# Fitting a helical minibinder to the loops and strands of a DUF2147 domain

A protein surface that mixes nonpolar, polar and charged groups poses a problem of balance. A binder gains by covering the nonpolar ones, but any polar neighbour it shields from water needs a new partner, and every side chain must fit the space available. Here the surface belonged to a DUF2147 domain-containing protein from Sneathiella, and the binder was a helical miniprotein of 94 residues.

Target sequence: MRMMAIAAFTLLMMTGTALADKWTGLYQNVDHLDGAIGTLSVVKLEDGSYRIVVTTDALNHCPGGGPGIVTATGREEGDRLIRENVKYKCGDGPFQEGKGGAYMLDTNGVLSTETIFGHTVYFHRVHP

Starting binder sequence: SEAERLRIIFILSQERLKEMMANFEKKEKEAKKAGGDKDALLAELKKYKKMAAAQMEVAVKKNEKALPGVSEADRKVLLAMIKKTRELIAKLPQ

Folding the sequences together gives this model.
Amino acid sequence: MRMMAIAAFTLLMMTGTALADKWTGLYQNVDHLDGAIGTLSVVKLEDGSYRIVVTTDALNHCPGGGPGIVTATGREEGDRLIRENVKYKCGDGPFQEGKGGAYMLDTNGVLSTETIFGHTVYFHRVHP
Amino acid sequence: SEAERLRIIFILSQERLKEMMANFEKKEKEAKKAGGDKDALLAELKKYKKMAAAQMEVAVKKNEKALPGVSEADRKVLLAMIKKTRELIAKLPQ
């Protein structure tokens, strides 16, 4: 079996202060319910907030499970990263308002969040 | 091996499905205790159950498309995943 997920090396050089910041990074998920591959990008901004972008082959908010994009602003609150101003789009459709939520990061660097269905999804850091 | 990978995926998918079903059961119990908001909460829960069922149908279709290309052992795992997923879709209310 030679099928390896090679997503680790696409992190852009634009995040030069990432070493001190536990949230900044590129993360990947393979959804065990529908097999969708999701990529989560977290970048700390100069004002201390975060830019969050999720791309996935099958977004839970989209009818029929088609590909989608989620964008959000992140705000650190204790041990959580709170998603705010959440927008999503399905395929080539318009951005729509999405629900907020939060990310947790465990001691192994695994980022997790609860879906709109109430189960937990896990994103594994692939860079840095 | 691919068979071992598929078995792990199957186990993990079963864990996710159990979490989802437990969440739906929890929300239903909470809605039944809500009094005046009961009907609105149950309607919202029904909406999310329908969305989850649609997502599970996507997973079923993906697994069915994979069946012709896999070994006998992998086929057994994929068929078990399809069967279990369809059983759960049938349990989700309209």

Nothing was measured in a laboratory: all structures and outcomes came from computational prediction. At each step, a script made mutations in the baseline, the best binder so far, and the variant was compared with it.

## The helical face toward the target's His32 and Phe117

The first step made S13T + A52V, adding a branched side chain to each of the binder's first two helices. The starting design had no reliably predicted position on the target, so neither old residue had assignable contacts. Predicted binding was reduced. The variant could not be placed with confidence either, leaving no structural explanation.

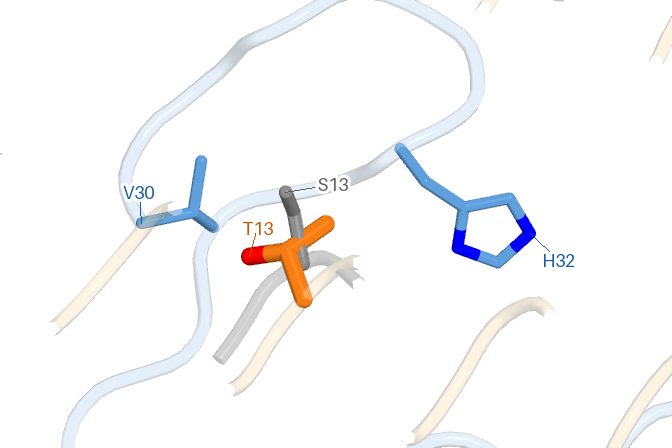
S13T is shown near target Val30 and His32, with the old binder laid onto the new pose, the old side chain gray, the new one orange and target residues blue. Here and below, any dashes link polar atoms that lie close in one sampled model; the discussion ignores those that don't recur across predictions.

Next came R16E + N23H, both in helix 1, again with no dependable contacts for the old residues. The pair came out far ahead in the prediction and became the baseline. The binder now had a defined position: its Glu16 hydrogen-bonded to the target's His32 and lay against His32 and His119, while its His23 rested on the target's Phe117 and Gly118. A flat histidine ring can fit well beside an aromatic ring and over a glycine, which may have helped, but this step could not divide the credit.

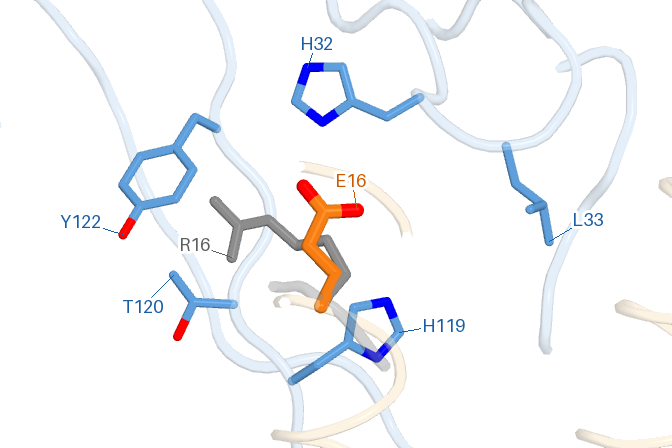
R16E is shown with target His32, Leu33, His119 and Thr120.

M20Y + H23Y replaced two binder residues that touched the target's Phe117, with His23 also reaching Gly118. Predicted binding fell sharply, and no trustworthy complex emerged. Two tyrosines about a helical turn apart may have crowded the space around the target's ring.

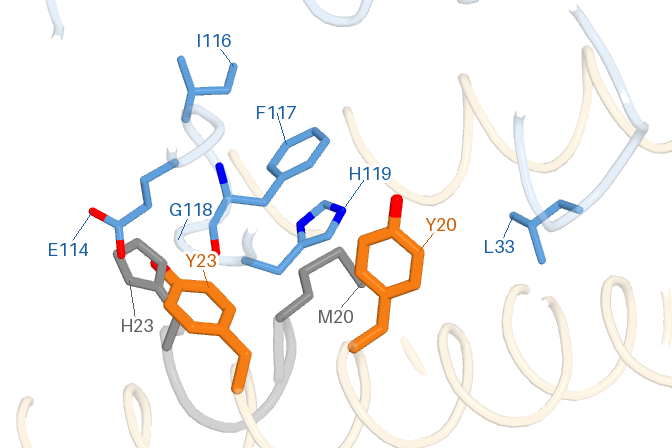
M20Y + H23Y is shown with target Ile116, Phe117, Gly118 and His119.

E19Y + Q55I altered two polar contacts. The binder's Glu19 had lain against target His119 and hydrogen-bonded to Thr120; its Gln55 had hydrogen-bonded to the backbone of target Leu59 and touched Asn60, Gly65 and Phe117. The variant came out far behind, with its placement uncertain. Isoleucine has no side-chain group for hydrogen bonding and tyrosine is shaped quite unlike glutamate, so either mutation could have been responsible.

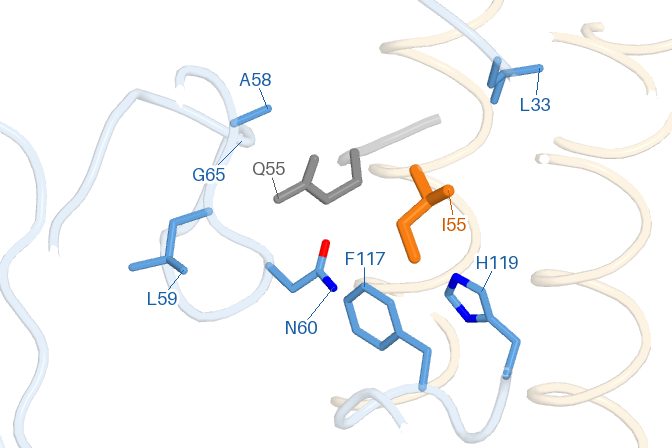
Q55I is shown with target Ala58, Leu59, Asn60 and Phe117, the variant laid onto the earlier design's pose.

In helix 3, M81H + T85E changed two residues that leaned on the target's Leu33. This was predicted to impair binding. The new His81 kept that contact and added a hydrogen bond to the Leu33 backbone, but Glu85 only grazed the leucine, and the binder's Ser13 lost touch with it. The added bond may not have compensated for more polar surroundings around a nonpolar side chain.

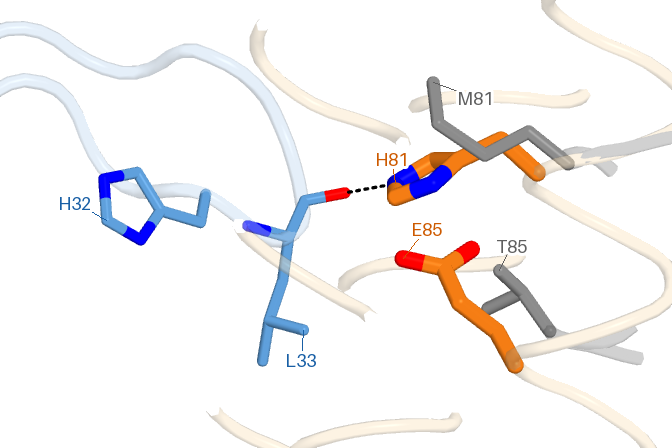
M81H + T85E is shown with target His32 and Leu33.

## Helix 2 and the target loops bearing Asn60 and Phe117

Y48L + Q55K changed two residues of helix 2. The binder's Tyr48 had hydrogen-bonded to target Lys99 and touched Lys99 and Ile116, while its Gln55 held the backbone of target Leu59. Predicted binding improved, and both mutations entered the baseline. Leu48 only brushed the target's Ile116 and Phe117, whereas Lys55 hydrogen-bonded to the target's Ala58 backbone and to Asn60, also lying against the latter. A long, flexible hydrogen-bond donor may suit the oxygen atoms of this loop, although removing the tyrosine could also have contributed.

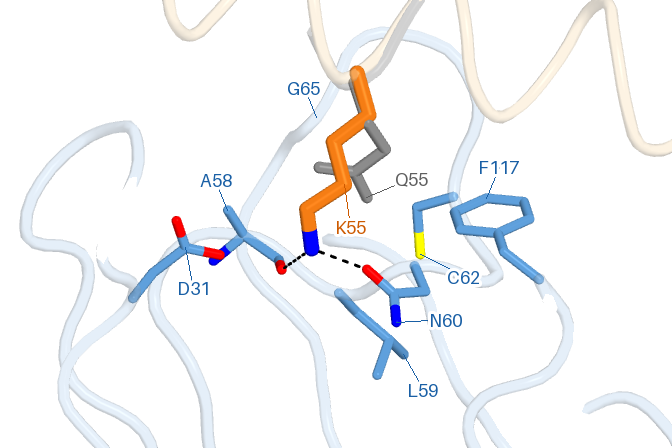
Q55K is shown with target Ala58, Leu59, Asn60 and Phe117.

F24I + L48P replaced the binder's Phe24, which sat against target Phe117, along with the lightly engaged Leu48. Predicted binding was greatly reduced, and the binder no longer had a reliable position. Proline, lacking a backbone NH, may have disturbed helix 2; losing an aromatic partner for Phe117 was another plausible cause.

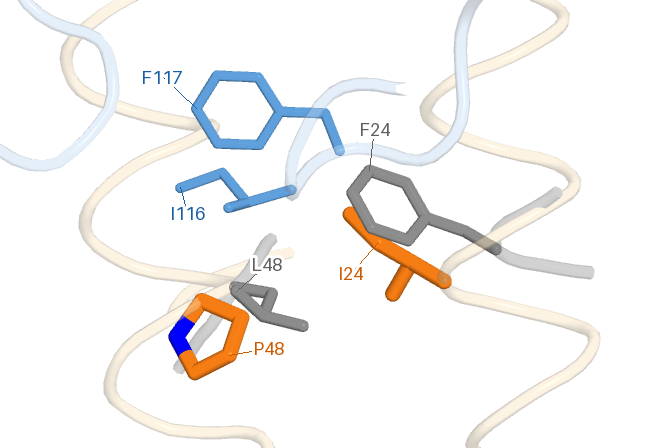
F24I + L48P is shown with target Ile116 and Phe117.

A54K + R75K involved the binder's Ala54, which just reached target Gly64, and its Arg75, a helix 3 residue without a persistent target contact. Predicted binding was essentially unchanged, and the baseline was kept. Lys54 settled against Gly64, while Lys75 remained uninvolved. Elsewhere, binder Lys55 gained a salt bridge to target Asp34 and contact with Phe117, and binder Leu48 engaged target Ile116, but binder Asn63 and Met81 lost their interactions with target Leu33. These gains and losses may have cancelled.

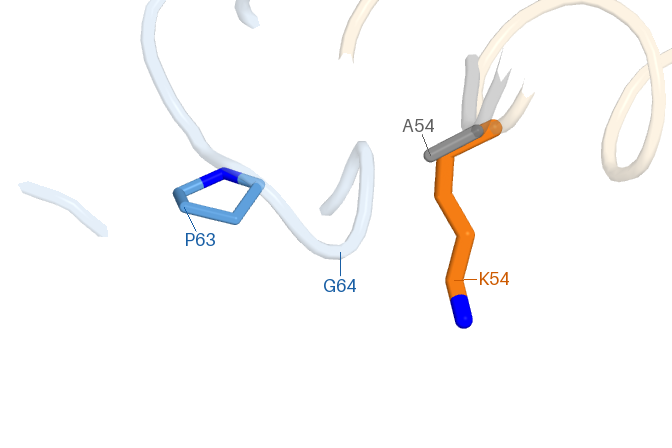
A54K is shown with target Pro63 and Gly64.

## The target segment from Asp31 to Asp34

S13Y + M81F put aromatic rings in place of the binder's Ser13, which touched target His32 and Leu33, and its Met81, which touched Leu33. The variant came out behind in the prediction. Tyr13 kept the serine's partners, but Phe81 left Leu33 and scarcely reached His32. Binder Lys62 also stopped resting on target Asp34, though binder Leu48 engaged target Ile116. The rigid rings may have fitted this segment less closely.

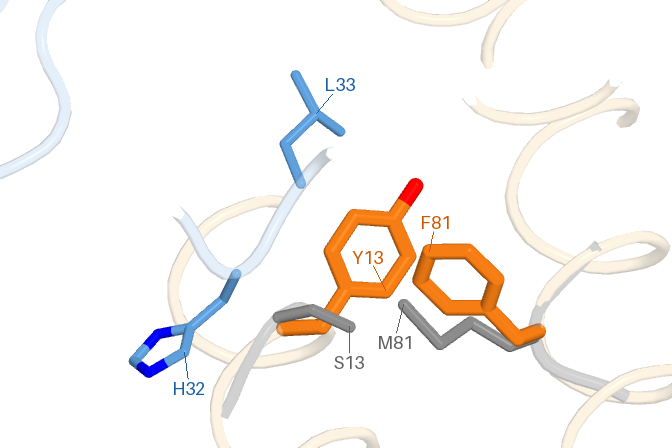
S13Y + M81F is shown with target His32 and Leu33.

E16K + A59D reversed the charge of the binder's Glu16, hydrogen-bonded to target His32, and introduced a charge at its Ala59, which sat against target Leu33 and Asp34. Predicted binding dropped steeply. Lys16 formed a salt bridge with target Asp31 and touched His119. Asp59 kept the alanine's neighbours, but this brought its carboxylate close to that of Asp34. Repulsion between the acids was a likely cost, though its share was not isolated.

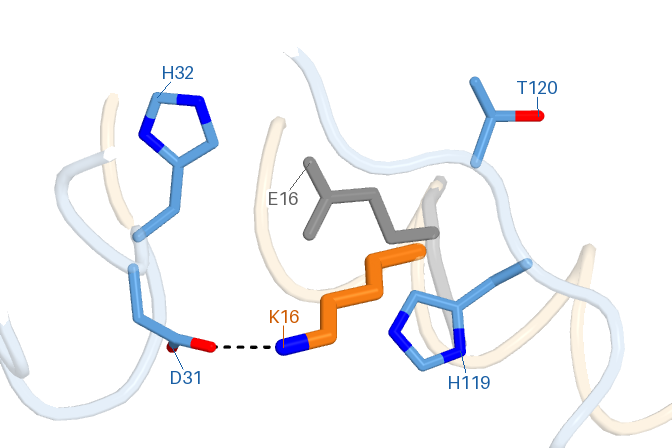
E16K is shown with target Asp31, His32, His119 and Thr120.

A52V + A59E enlarged two alanines of helix 2, the first touching target Phe117 and the second target Leu33 and Asp34. The pair was predicted to impair binding severely, and gave no dependable arrangement of the two proteins. An acid near Asp34 may again have been unfavorable. Valine, which is bulkier than alanine and less suited to helices, could have added a cost of its own.

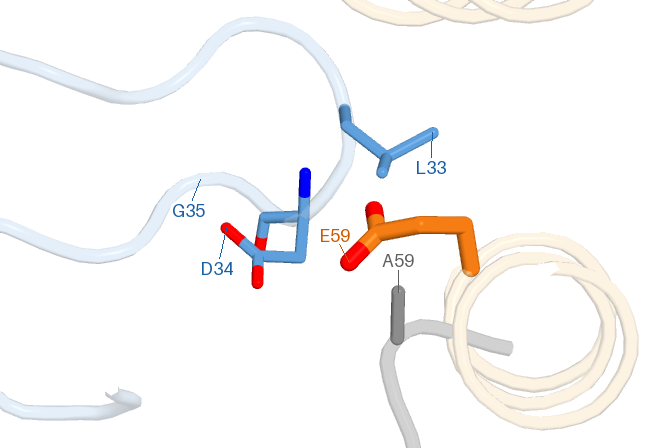
A59E is shown with target Leu33, Asp34 and Gly35.

## The target segment from Glu114 to Thr120

S13M + H23Y changed the binder's Ser13, beside target His32 and Leu33, and its His23, on target Phe117 and Gly118. The result fell far behind the baseline in the prediction. Tyr23 kept the histidine's contacts and reached target Glu114, while Met13 touched only Leu33. Binder Ile9 and Met56 gained contact with that leucine, but Ile9 and Glu16 no longer lay against target His32, and binder Glu19 lost its bond to the backbone of target Thr120. The larger side chains may have displaced helix 1.

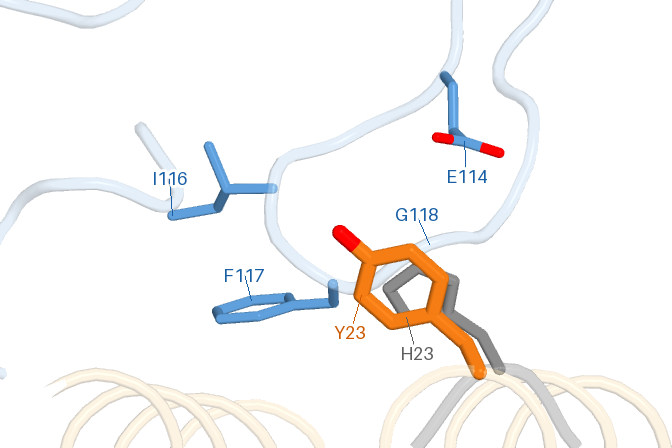
H23Y is shown with target Glu114, Ile116, Phe117 and Gly118.

E19S + M51D shortened two binder side chains. Glu19 had touched target His119 and hydrogen-bonded to both the backbone and side chain of Thr120; Met51 had lain against target His61 and Phe117. Predicted binding was much reduced. Ser19 only skimmed the target's Gly118 and His119, Asp51 retained Phe117 but not His61, and binder Met81 lost target Leu33. Serine was probably too short to reach Thr120, and a carboxylate was probably a poor substitute for methionine beside Phe117.

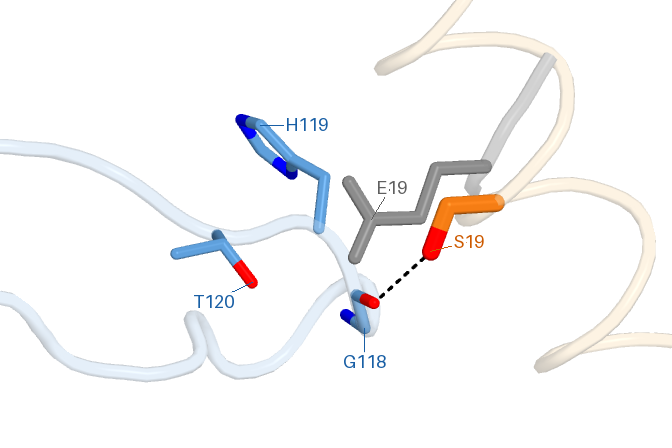
E19S is shown with target Gly118, His119 and Thr120.

Q14K + L48E placed charges at the binder's Gln14, which had no lasting target contact, and its Leu48, which brushed target Ile116 and Phe117. A large loss of predicted binding followed. Lys14 remained uninvolved, and Glu48 made only glancing contact with target Lys99, Ile116 and Phe117. Binder Lys55 gained target Asp34 and Phe117 as partners, while binder Asn63 and Met81 lost target Leu33. Those same shifts had accompanied A54K + R75K without a penalty, so the contacts did not explain this result.

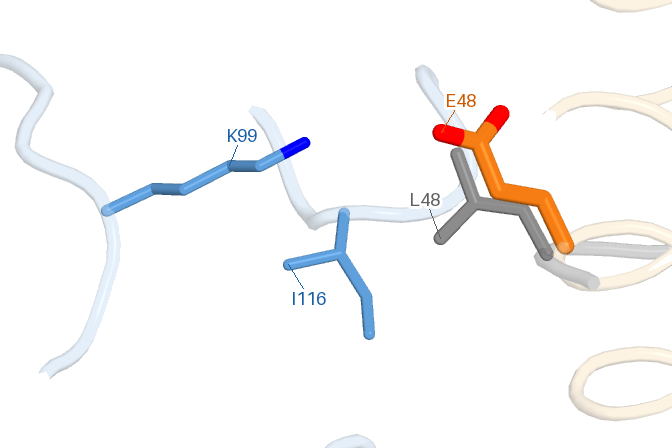
L48E is shown with target Lys99 and Ile116.

## Helix 1 beside the target's His32 and Leu33

E16A + K55T replaced the binder side chains that hydrogen-bonded to target His32 and to target Ala58 and Asn60, respectively. The variant came out far behind in the prediction. Ala16 touched target Leu33 and His119, and Thr55 touched target Asp34 and Phe117, but neither made a hydrogen bond to the target. Binder Ile9 and Ser13 also lost their contacts. The shorter side chains probably could not span the distance to their former polar partners.

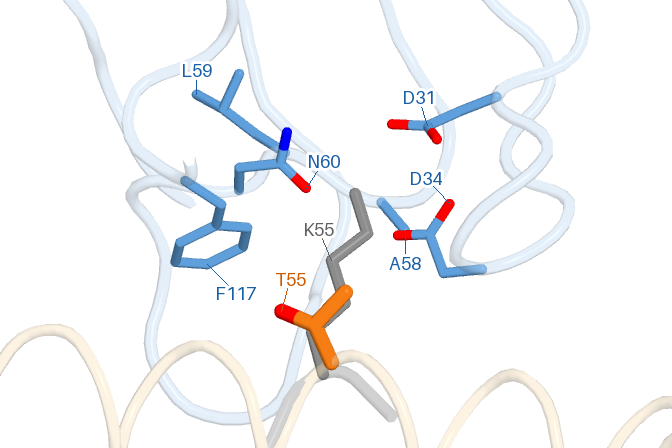
K55T is shown with target Asp34, Ala58, Asn60 and Phe117.

I9H + S13L altered two binder residues lying against target His32, with Ser13 also touching Leu33. Predicted binding was strongly impaired. His9 stayed on His32 and hydrogen-bonded to its backbone, while Leu13 touched only Leu33. Binder His23 gained a hydrogen bond to target Glu114, among other new contacts, but binder Met51, Ala59 and Met81 lost target His61, Asp34 and Leu33, respectively. Extra bulk at position 13 may have reseated the binder, consistent with every earlier enlargement there, although none was tested alone.

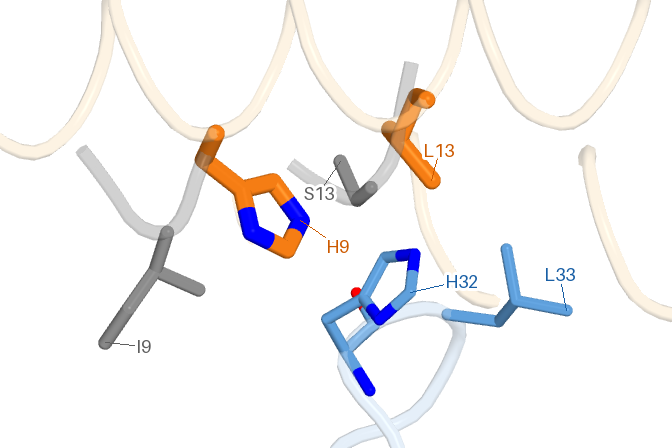
I9H + S13L is shown with target His32 and Leu33.

E16R + L79N restored the starting arginine in place of the binder's Glu16, partner of target His32, and changed Leu79, a helix 3 residue with no persistent target contact. Predicted binding improved, and both mutations were carried forward. Arg16 formed a salt bridge with target Asp31 and lay against Leu33 and His119, while Asn79 stayed out of contact. Binder Ile9 and Met56 engaged target Leu33, Ile9 and Ser13 left target His32, and binder Ala59 left target Asp34. Arginine's combination of charge pairing and a long side chain for packing was a plausible reason, but an indirect effect of Asn79 could not be excluded. Arg16 had not been enough to position the starting design, so any benefit apparently depended on the other mutations.

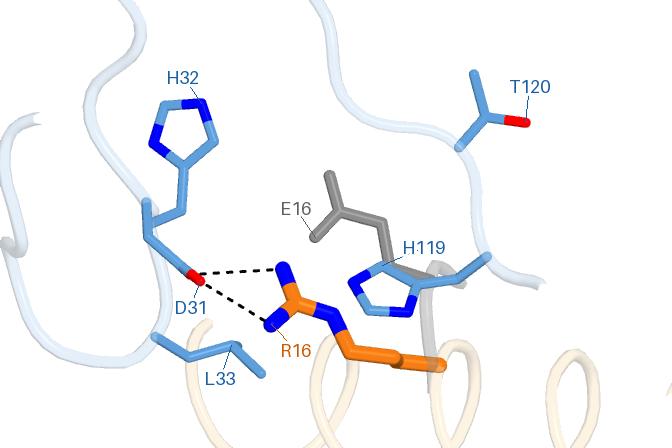
E16R is shown with target Asp31, His32, Leu33 and His119.

## The interface as a whole

That last variant was the best overall, far ahead of the start and with a confidently predicted interface. Because position 16 had returned to arginine, its net mutations were N23H + Y48L + Q55K + L79N.

Final binder sequence: SEAERLRIIFILSQERLKEMMAHFEKKEKEAKKAGGDKDALLAELKKLKKMAAAKMEVAVKKNEKALPGVSEADRKVLNAMIKKTRELIAKLPQ

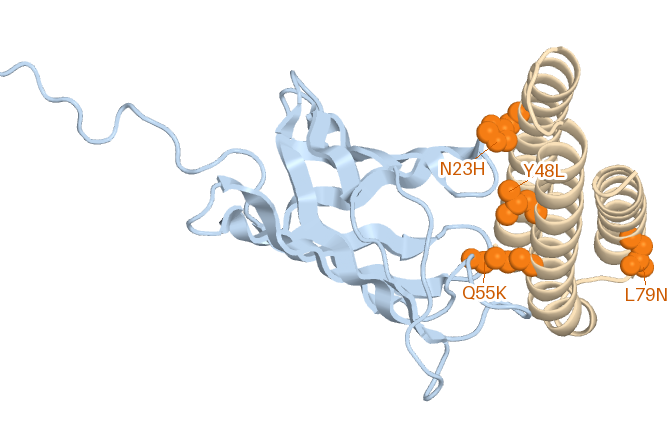
The final complex is shown with the target pale blue, the binder pale orange and the side chains that differ from the start as orange spheres.

The predictions favored a binder that covered the target's Phe117 and Leu33 and made polar contacts around them. Phe117 was met by the binder's Met20, His23, Phe24, Met51 and Ala52, a mixture of flexible nonpolar chains, flat rings and a small residue. Leu33 was met by the binder's Ile9, Ser13, Arg16 and Met56.

Around those patches, the favored binder residues had reach: arginine at 16 for target Asp31, glutamate at 19 beside target His119, and a long donor such as lysine at 55 for target Ala58 and Asn60. The binder's Lys62 and Asn63 added hydrogen bonds to the backbones of target Asp34 and Leu33, respectively.

Because mutations came in pairs, the warnings for individual binder positions remained inferences. The predictions disfavored variants with anything larger than serine at 13, tyrosine at 19, 20 or 23, short side chains at 16, 19 or 55, valine at 52, proline or glutamate at 48, or an acid at 51 or 59. Above all, they favored keeping the close fit around the target's Phe117 and Leu33, since a new hydrogen bond or salt bridge did not by itself ensure better predicted binding.